# Design review: an antibody Fv against a DUF2442 domain-containing protein

Target, a DUF2442 domain-containing protein: MEQIFPKVLQAVAGDNYTVYAYLNDGTVRCVDMKPMIAQGGVFEQLRDEAFFATRLTVLNDTVAWDLTGEHDPAQCIDIDPFTVADMPVTADPLETVV

Starting Fv, numbered sequentially along each chain: VH: QVQLKESGPGLVAPSQSLSITCTVSGFPFTLSNFNWVRQPPGKGLEWLGMIVNKSVTYYNSALKSRLSISKDNSKSQVFLKMNSLHTDDTARYYCARQLLISLDYWGQGTTLTVSS VL: DIQMTQSPASLSASVGETVTITCRASGNIDNELAWYQQKQGKSPQLLVYYASRLADGVPSRFSGSGSGTQYSLKINSLQPEDFGSYYCQHNYNNRLTFGGGTKLEIK

Folding the sequences together gives this model.
């Protein structure tokens, strides 16, 4: 009945080319980037662990890596938000000690 | 326990530079997003900038040329630097953790007075 | 950029009354709005996130509502500890914008 376009609200780098994506539906998704990196093309740059960890942000309402440092939505590596929404739900890696 | 604590110089002369440190504990520091917000006396809140994950920064466009935000993950510290200070920069400066679209933990803030 | 217009700028009310504070965005913000309370001399505290979700420990007399460009914070049955300043906030493309604030004073 209700349809929402998936949006990523926050993206957090995990270990071993993992991204934790916080969706507007209230879930956190575990995104394993290794298959996309293995396919090559634009994702090949993400093999560099420093690039993977230091360029990760949210652009275009999805998981993105900022290529230029200028935060240009057209100059980034990004993931289809529907692909993110198909990833497994996981626990919140930012859960605080209360 | 979650804690954010700002420390800075208190009083600075015009045209000089500001450096404020936010020391953080109680949650995963390296993975977290942090924001700087200031409040002039008797005024509202003004966003200064954020640091996302390890090093991606975004700034208030009106202030961008004067601001620098960075992190030291080994010390669990976030830094705000601001150049070319004016008396209008007199304010209380806060660091805050961003969770999703909101600022869920705030420090107590530190007061900066810019005066000759 | 999205502009946030918060009203009223100040409001006087008595303990036990119900008040509503509004925040209008210059464009659709899809419930990406938070509300903060700041008591005199203290740092802001998160009350509501994603337009209507109460932060942990916030009393149920607070509620957020709205959609699109118009959002409200409602405080039912005001208590003495509720007096202070209130701010809305939106995050647009990694840029935070605060409303101008509402000072809620005891009558």

Every effect reported here rests on a model's score for a predicted interface, so structures and outcomes alike are computed, not measured.

## Round 1

Heavy Val52→Leu + heavy Ser55→Lys alters a valine resting on target Thr57 and a serine hydrogen-bonded to the backbone of target Thr54. Predicted binding is far weaker, and the starting design remains the incumbent. No reliable pose emerges; the larger side chains may crowd CDR-H2 against the target.

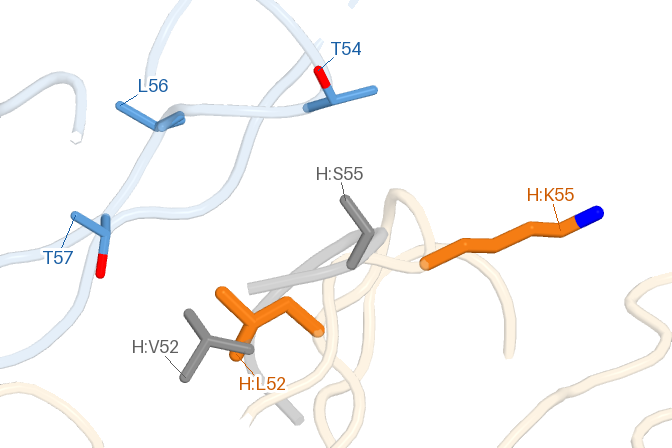
Heavy Val52→Leu + heavy Ser55→Lys, with old side chains gray, new ones orange, and target Thr54, Leu56 and Thr57 blue. These views use one predicted model apiece and draw its polar contacts as dashes; the text counts only contacts that most of the models share.

## Round 2

In heavy Phe27→His + heavy Lys54→Thr + light Asn94→Trp, the phenylalanine grazes target Thr96, the lysine lies against target Ala53 and Thr54, and the asparagine bonds to the backbone of target Val58. Predicted affinity falls sharply. The model cannot place this variant confidently, leaving the cause unresolved.

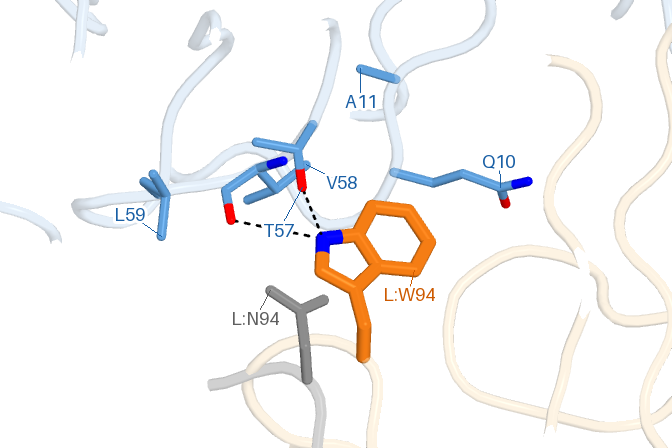
Light Asn94→Trp beside target Gln10, Thr57 and Val58.

## Round 3

Heavy Ser32→Asn + heavy Asn33→Ser + heavy Tyr58→Phe replaces two residues that brush target Leu94 and Gln10, plus a tyrosine that hydrogen-bonds to target Thr57 and leans on target His71. The variant is far inferior by the score. Phenylalanine lacks the bonding hydroxyl, but without a dependable pose the CDR-H1 changes are equally suspect.

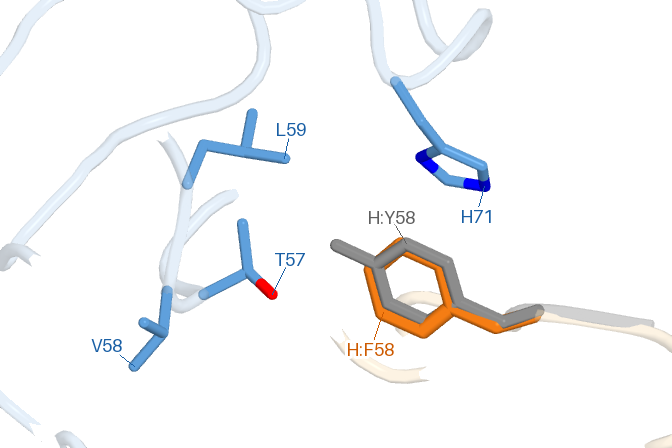
Heavy Tyr58→Phe, overlaid on the earlier pose, near target Thr57 and His71.

## Round 4

The substitutions are heavy Leu99→Arg + heavy Leu100→Ile + light Asn94→Tyr. Heavy Leu99 skims target Gln10 and Leu94, heavy Leu100 meets target Tyr22 and bonds through its backbone to target Gln10, and light Asn94 bonds to target Val58's backbone.

Predicted affinity rises, and all three enter the incumbent. Heavy Arg99 forms a salt bridge with target Asp92 and rests on target Leu94, heavy Ile100 preserves the leucine's contacts, and light Tyr94 covers target Gln10, Thr57 and Val58. Elsewhere, heavy Ile101 reaches target Leu9, and light Arg53 bonds to target Asn24's backbone. Charge pairing and broader packing probably share the credit.

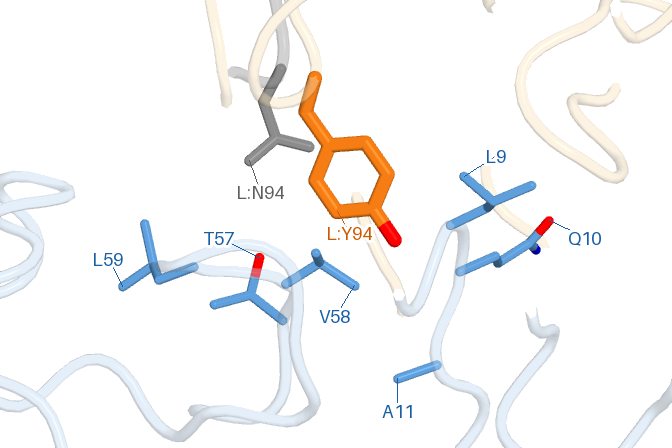
Light Asn94→Tyr with target Gln10, Thr57 and Val58.

## Round 5

Heavy Ser55→Thr + heavy Arg97→Tyr + light Tyr50→Ser changes the partners of the target backbone at Thr54 and Leu94, along with a ring lying on target Leu9 and Asn24. Predicted binding is much weaker than the incumbent's. The pose is uncertain, plausibly because three separate contact sites are disturbed at once.

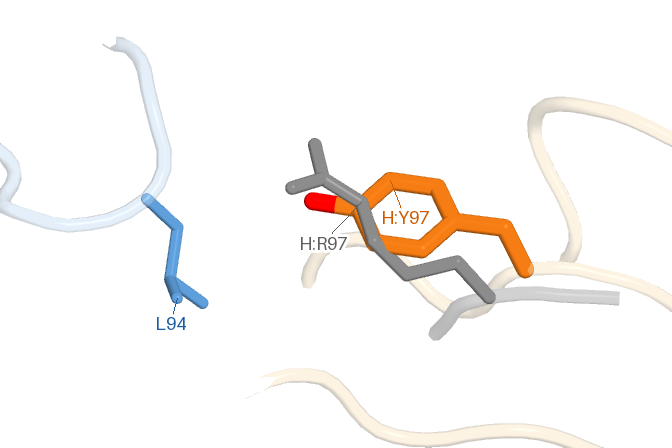
Heavy Arg97→Tyr next to target Leu94.

## Round 6

Next comes heavy Asn53→Asp + heavy Tyr105→Asn + light Tyr50→Asn. Heavy Asn53 bonds to the backbone of target Ala11 and Leu56, heavy Tyr105 bonds to and rests on target Thr96, and light Tyr50 covers target Leu9 and Asn24. Predicted affinity falls steeply, with no trustworthy pose. Aspartate cannot donate hydrogen bonds as an amide does, which may compound the loss of two rings.

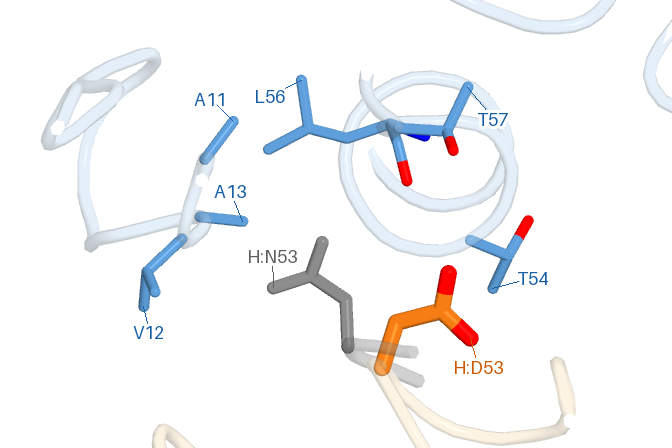
Heavy Asn53→Asp near target Ala11, Val12 and Leu56.

## Round 7

Heavy Pro28→Thr + heavy Lys54→Arg + heavy Ser55→Gln involves a proline grazing target Pro93 and Leu94, the lysine on target Ala53 and Thr54, and the serine bonded to target Thr54's backbone. By the score, the result is far inferior. Heavy Arg54 retains only target Thr54, and heavy Gln55 finds no lasting partner. Glutamine may be too long to reproduce serine's close hydrogen bond.

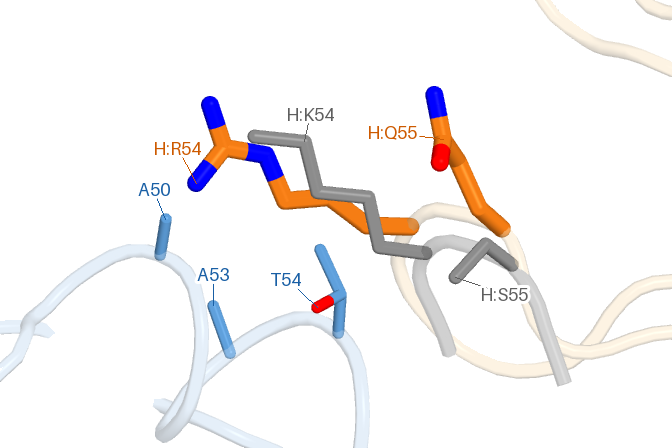
Heavy Lys54→Arg + heavy Ser55→Gln beside target Ala50, Ala53 and Thr54.

## Round 8

Heavy Asn53→Ala + heavy Arg97→Ile + light Arg53→Tyr replaces three residues bonded to the target backbone: the first at Ala11 and Leu56, the second at Leu94, the third at Asn24. Predicted binding is far weaker, and no pose is convincing. Alanine and isoleucine side chains cannot hydrogen-bond, a likely part of the cost.

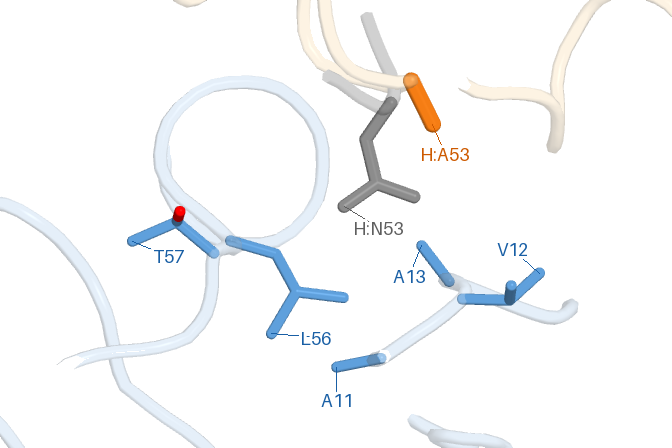
Heavy Asn53→Ala, overlaid on the earlier pose, with target Ala11 and Leu56.

## Round 9

Heavy Pro28→Ser + heavy Gln98→Phe changes two marginal contacts, the proline's with target Pro93 and Leu94 and the glutamine's with target Gln10. Predicted affinity rises sharply, and both substitutions are carried forward.

Heavy Phe98 packs against target Gln10, while heavy Ser28 makes no steady contact. Light Asn93, itself unchanged, gains hydrogen bonds to target Asn60 and Asp61. The ring may fill spare room and settle neighboring loops, though removing the proline's backbone constraint could also contribute.

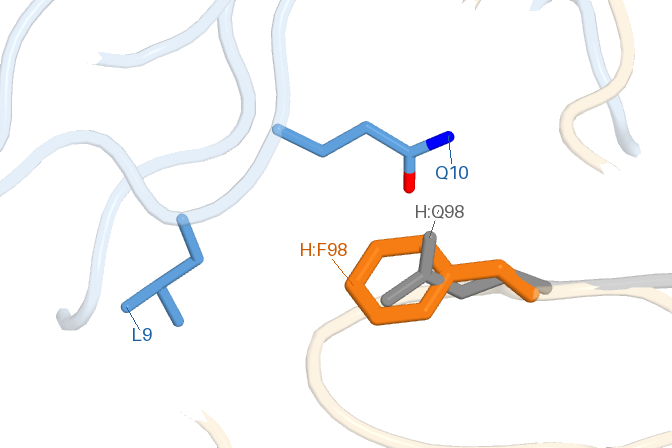
Heavy Gln98→Phe beside target Leu9 and Gln10.

## Round 10

Heavy Phe98→Gly + heavy Tyr105→Asn + light Tyr94→Lys exchanges three aromatics. The first sits on target Gln10, the second now only brushes target Thr96, and the third covers target Gln10, Thr57 and Val58 while bonding to target Ala11's backbone. The variant is far inferior by the score and cannot be placed reliably. Stripping both rings from around target Gln10 is the likeliest reason.

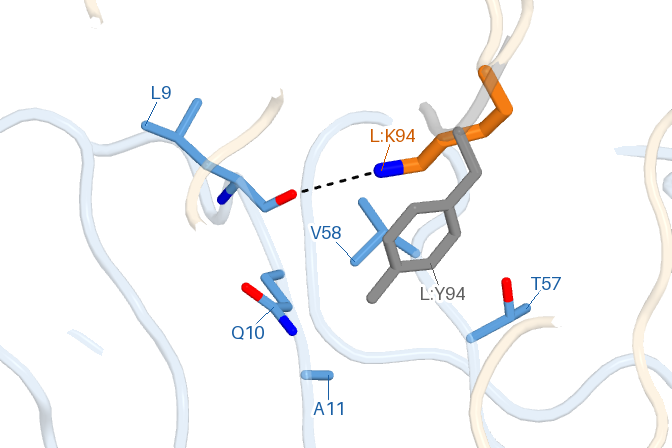
Light Tyr94→Lys with target Gln10, Ala11, Thr57 and Val58.

## Round 11

In heavy Tyr58→Glu + light Tyr92→Arg + light Arg95→Asn, the heavy tyrosine engages target Thr57 and His71, while the light residues just reach target Asp61 and His71, respectively. Predicted binding is much weaker. Heavy Glu58 only grazes target His71, and light Asn95 loses contact. Light Arg92 pairs with target Asp61 but approaches target Lys7, so repulsion and lost packing may outweigh the new salt bridge.

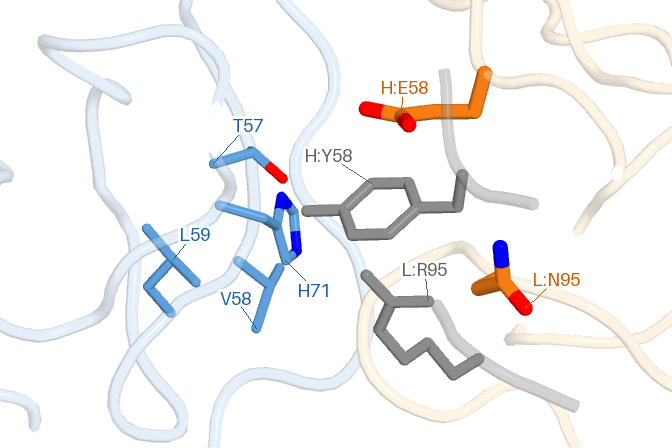
Heavy Tyr58→Glu + light Arg95→Asn near target Thr57 and His71.

## Round 12

Heavy Val52→Thr + heavy Ile100→Leu + heavy Ile101→Leu alters a valine skimming target Leu56 and Thr57, an isoleucine engaging target Gln10 and Tyr22, and another on target Leu9. Predicted affinity falls a long way.

Both leucines keep those contacts, but the pose shifts: heavy Asn53 trades its bonds to target Ala11 and Leu56 for one to Ala13, and heavy Leu31 leaves target Val12 for Pro93. Even conservative changes apparently can move CDR-H2 out of register.

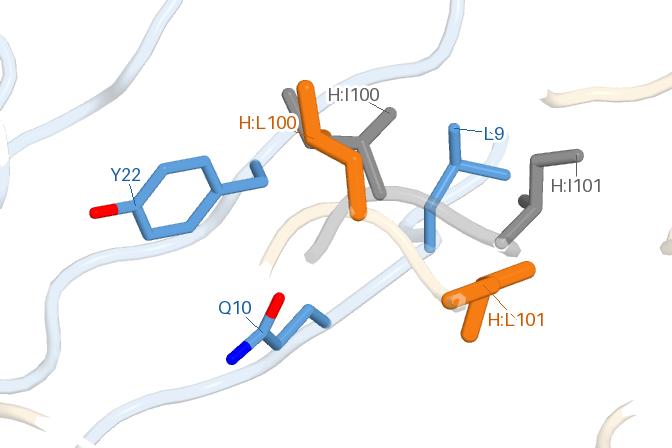
Heavy Ile100→Leu + heavy Ile101→Leu with target Leu9, Gln10 and Tyr22.

## Round 13

Heavy Asp104→Asn + light Glu32→Lys replaces two acids. The aspartate has no steady target partner; the glutamate pairs with target Lys7, rests on target Leu9 and lies near the like charge of target Asp61. Predicted binding is weaker. Light Lys32 bridges to target Asp61, but the other two contacts go, and light Asn93 loses its bonds to the target backbone. The reversal seems to cost more than it gains.

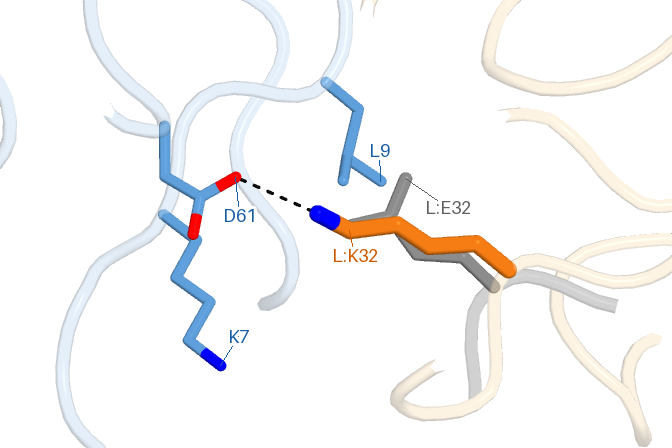
Light Glu32→Lys among target Lys7, Leu9 and Asp61.

## Round 14

With heavy Ser32→Leu + heavy Thr57→Asn + light Arg53→Pro, the serine brushes target Leu94, the threonine's backbone bonds to target His71, and the arginine bonds to target Asn24's backbone. This design is inferior by the score. Both heavy positions keep their contacts, but light Pro53 makes none. Heavy Asn53 also loses target Ala11 and heavy Lys54 loses its packing, so changes in both chains may contribute.

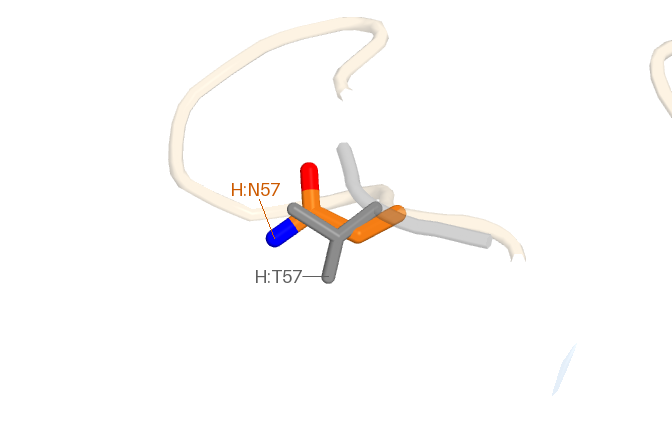
Heavy Thr57→Asn, with no target residue near enough to draw.

## Round 15

Heavy Phe98→Gln + heavy Arg99→Leu restores two starting residues. The phenylalanine lies on target Gln10, and the arginine now bridges target Asp92 and Glu95. Predicted affinity falls sharply, and no credible pose remains. The incumbent appears to depend on this pair, although their individual shares are unknown.

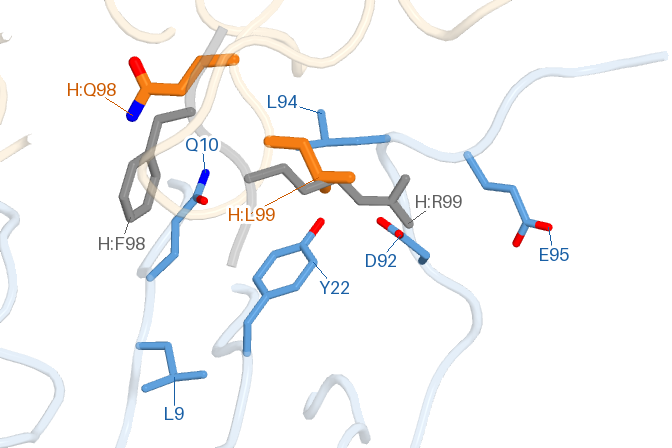
Heavy Phe98→Gln + heavy Arg99→Leu with target Gln10, Asp92, Leu94 and Glu95.

## Round 16

In heavy Phe34→Met + heavy Tyr58→Thr + light Leu96→Ile, only the tyrosine steadily touches the target, bonding to its Thr57 and leaning on its His71. Predicted binding is stronger, and all three join the incumbent.

Heavy Thr58 still meets target His71, though the tyrosine's hydrogen bond goes, as does that of heavy Thr57. Heavy framework Lys64 gains a salt bridge to target Glu70, heavy Ile100 reaches target Leu9, and light Asn93 reaches target Leu59. The smaller threonine may permit closer seating, or the other two substitutions may adjust the Fv internally.

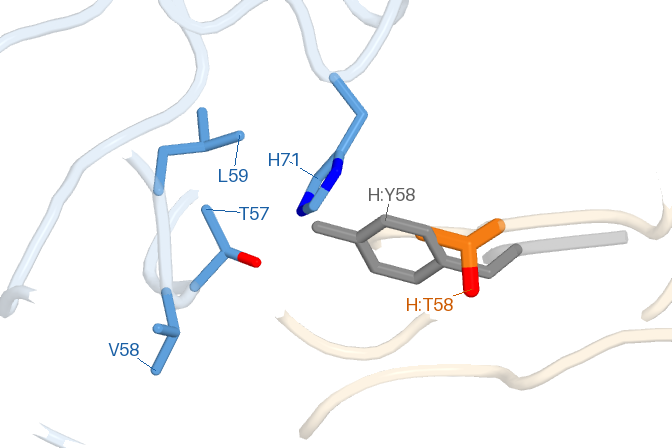
Heavy Tyr58→Thr beside target Thr57, Leu59 and His71.

## The resulting design

The best design combines the substitutions of rounds 4, 9 and 16 and is far superior to the start by the score: VH: QVQLKESGPGLVAPSQSLSITCTVSGFSFTLSNMNWVRQPPGKGLEWLGMIVNKSVTTYNSALKSRLSISKDNSKSQVFLKMNSLHTDDTARYYCARFRIISLDYWGQGTTLTVSS VL: DIQMTQSPASLSASVGETVTITCRASGNIDNELAWYQQKQGKSPQLLVYYASRLADGVPSRFSGSGSGTQYSLKINSLQPEDFGSYYCQHNYNYRITFGGGTKLEIK

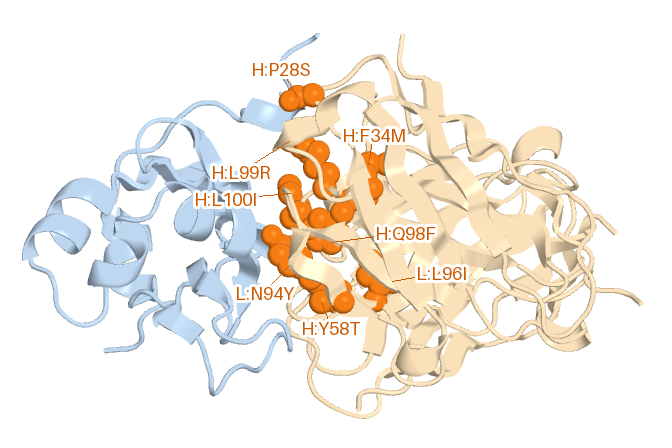
The whole final complex, with the target pale blue, the binder pale orange and side chains that differ from the start as orange spheres.

## What this target wants

The predictions favor aromatics at heavy 98 and light 94 around target Gln10, arginine at heavy 99 facing target Asp92 and Glu95, and isoleucines at heavy 100 and 101 over target Leu9 and Tyr22. Light Tyr50 adds packing on target Leu9 and Asn24.

They also favor polar side chains that bond to the target backbone: heavy Asn53, heavy Ser55, light Arg53 and light Asn93. Light Asp30 and heavy Lys64 complement target Lys7 and Glu70. At heavy 58, threonine's packing against target His71 appears sufficient without tyrosine's hydrogen bond.

The predictions disfavor designs that enlarge heavy Ser55, remove the amide of heavy Asn53, strip the central rings, or put positive charge at light 32 or 92, near target Lys7. Because every round combines substitutions, each preference for a single position remains an inference.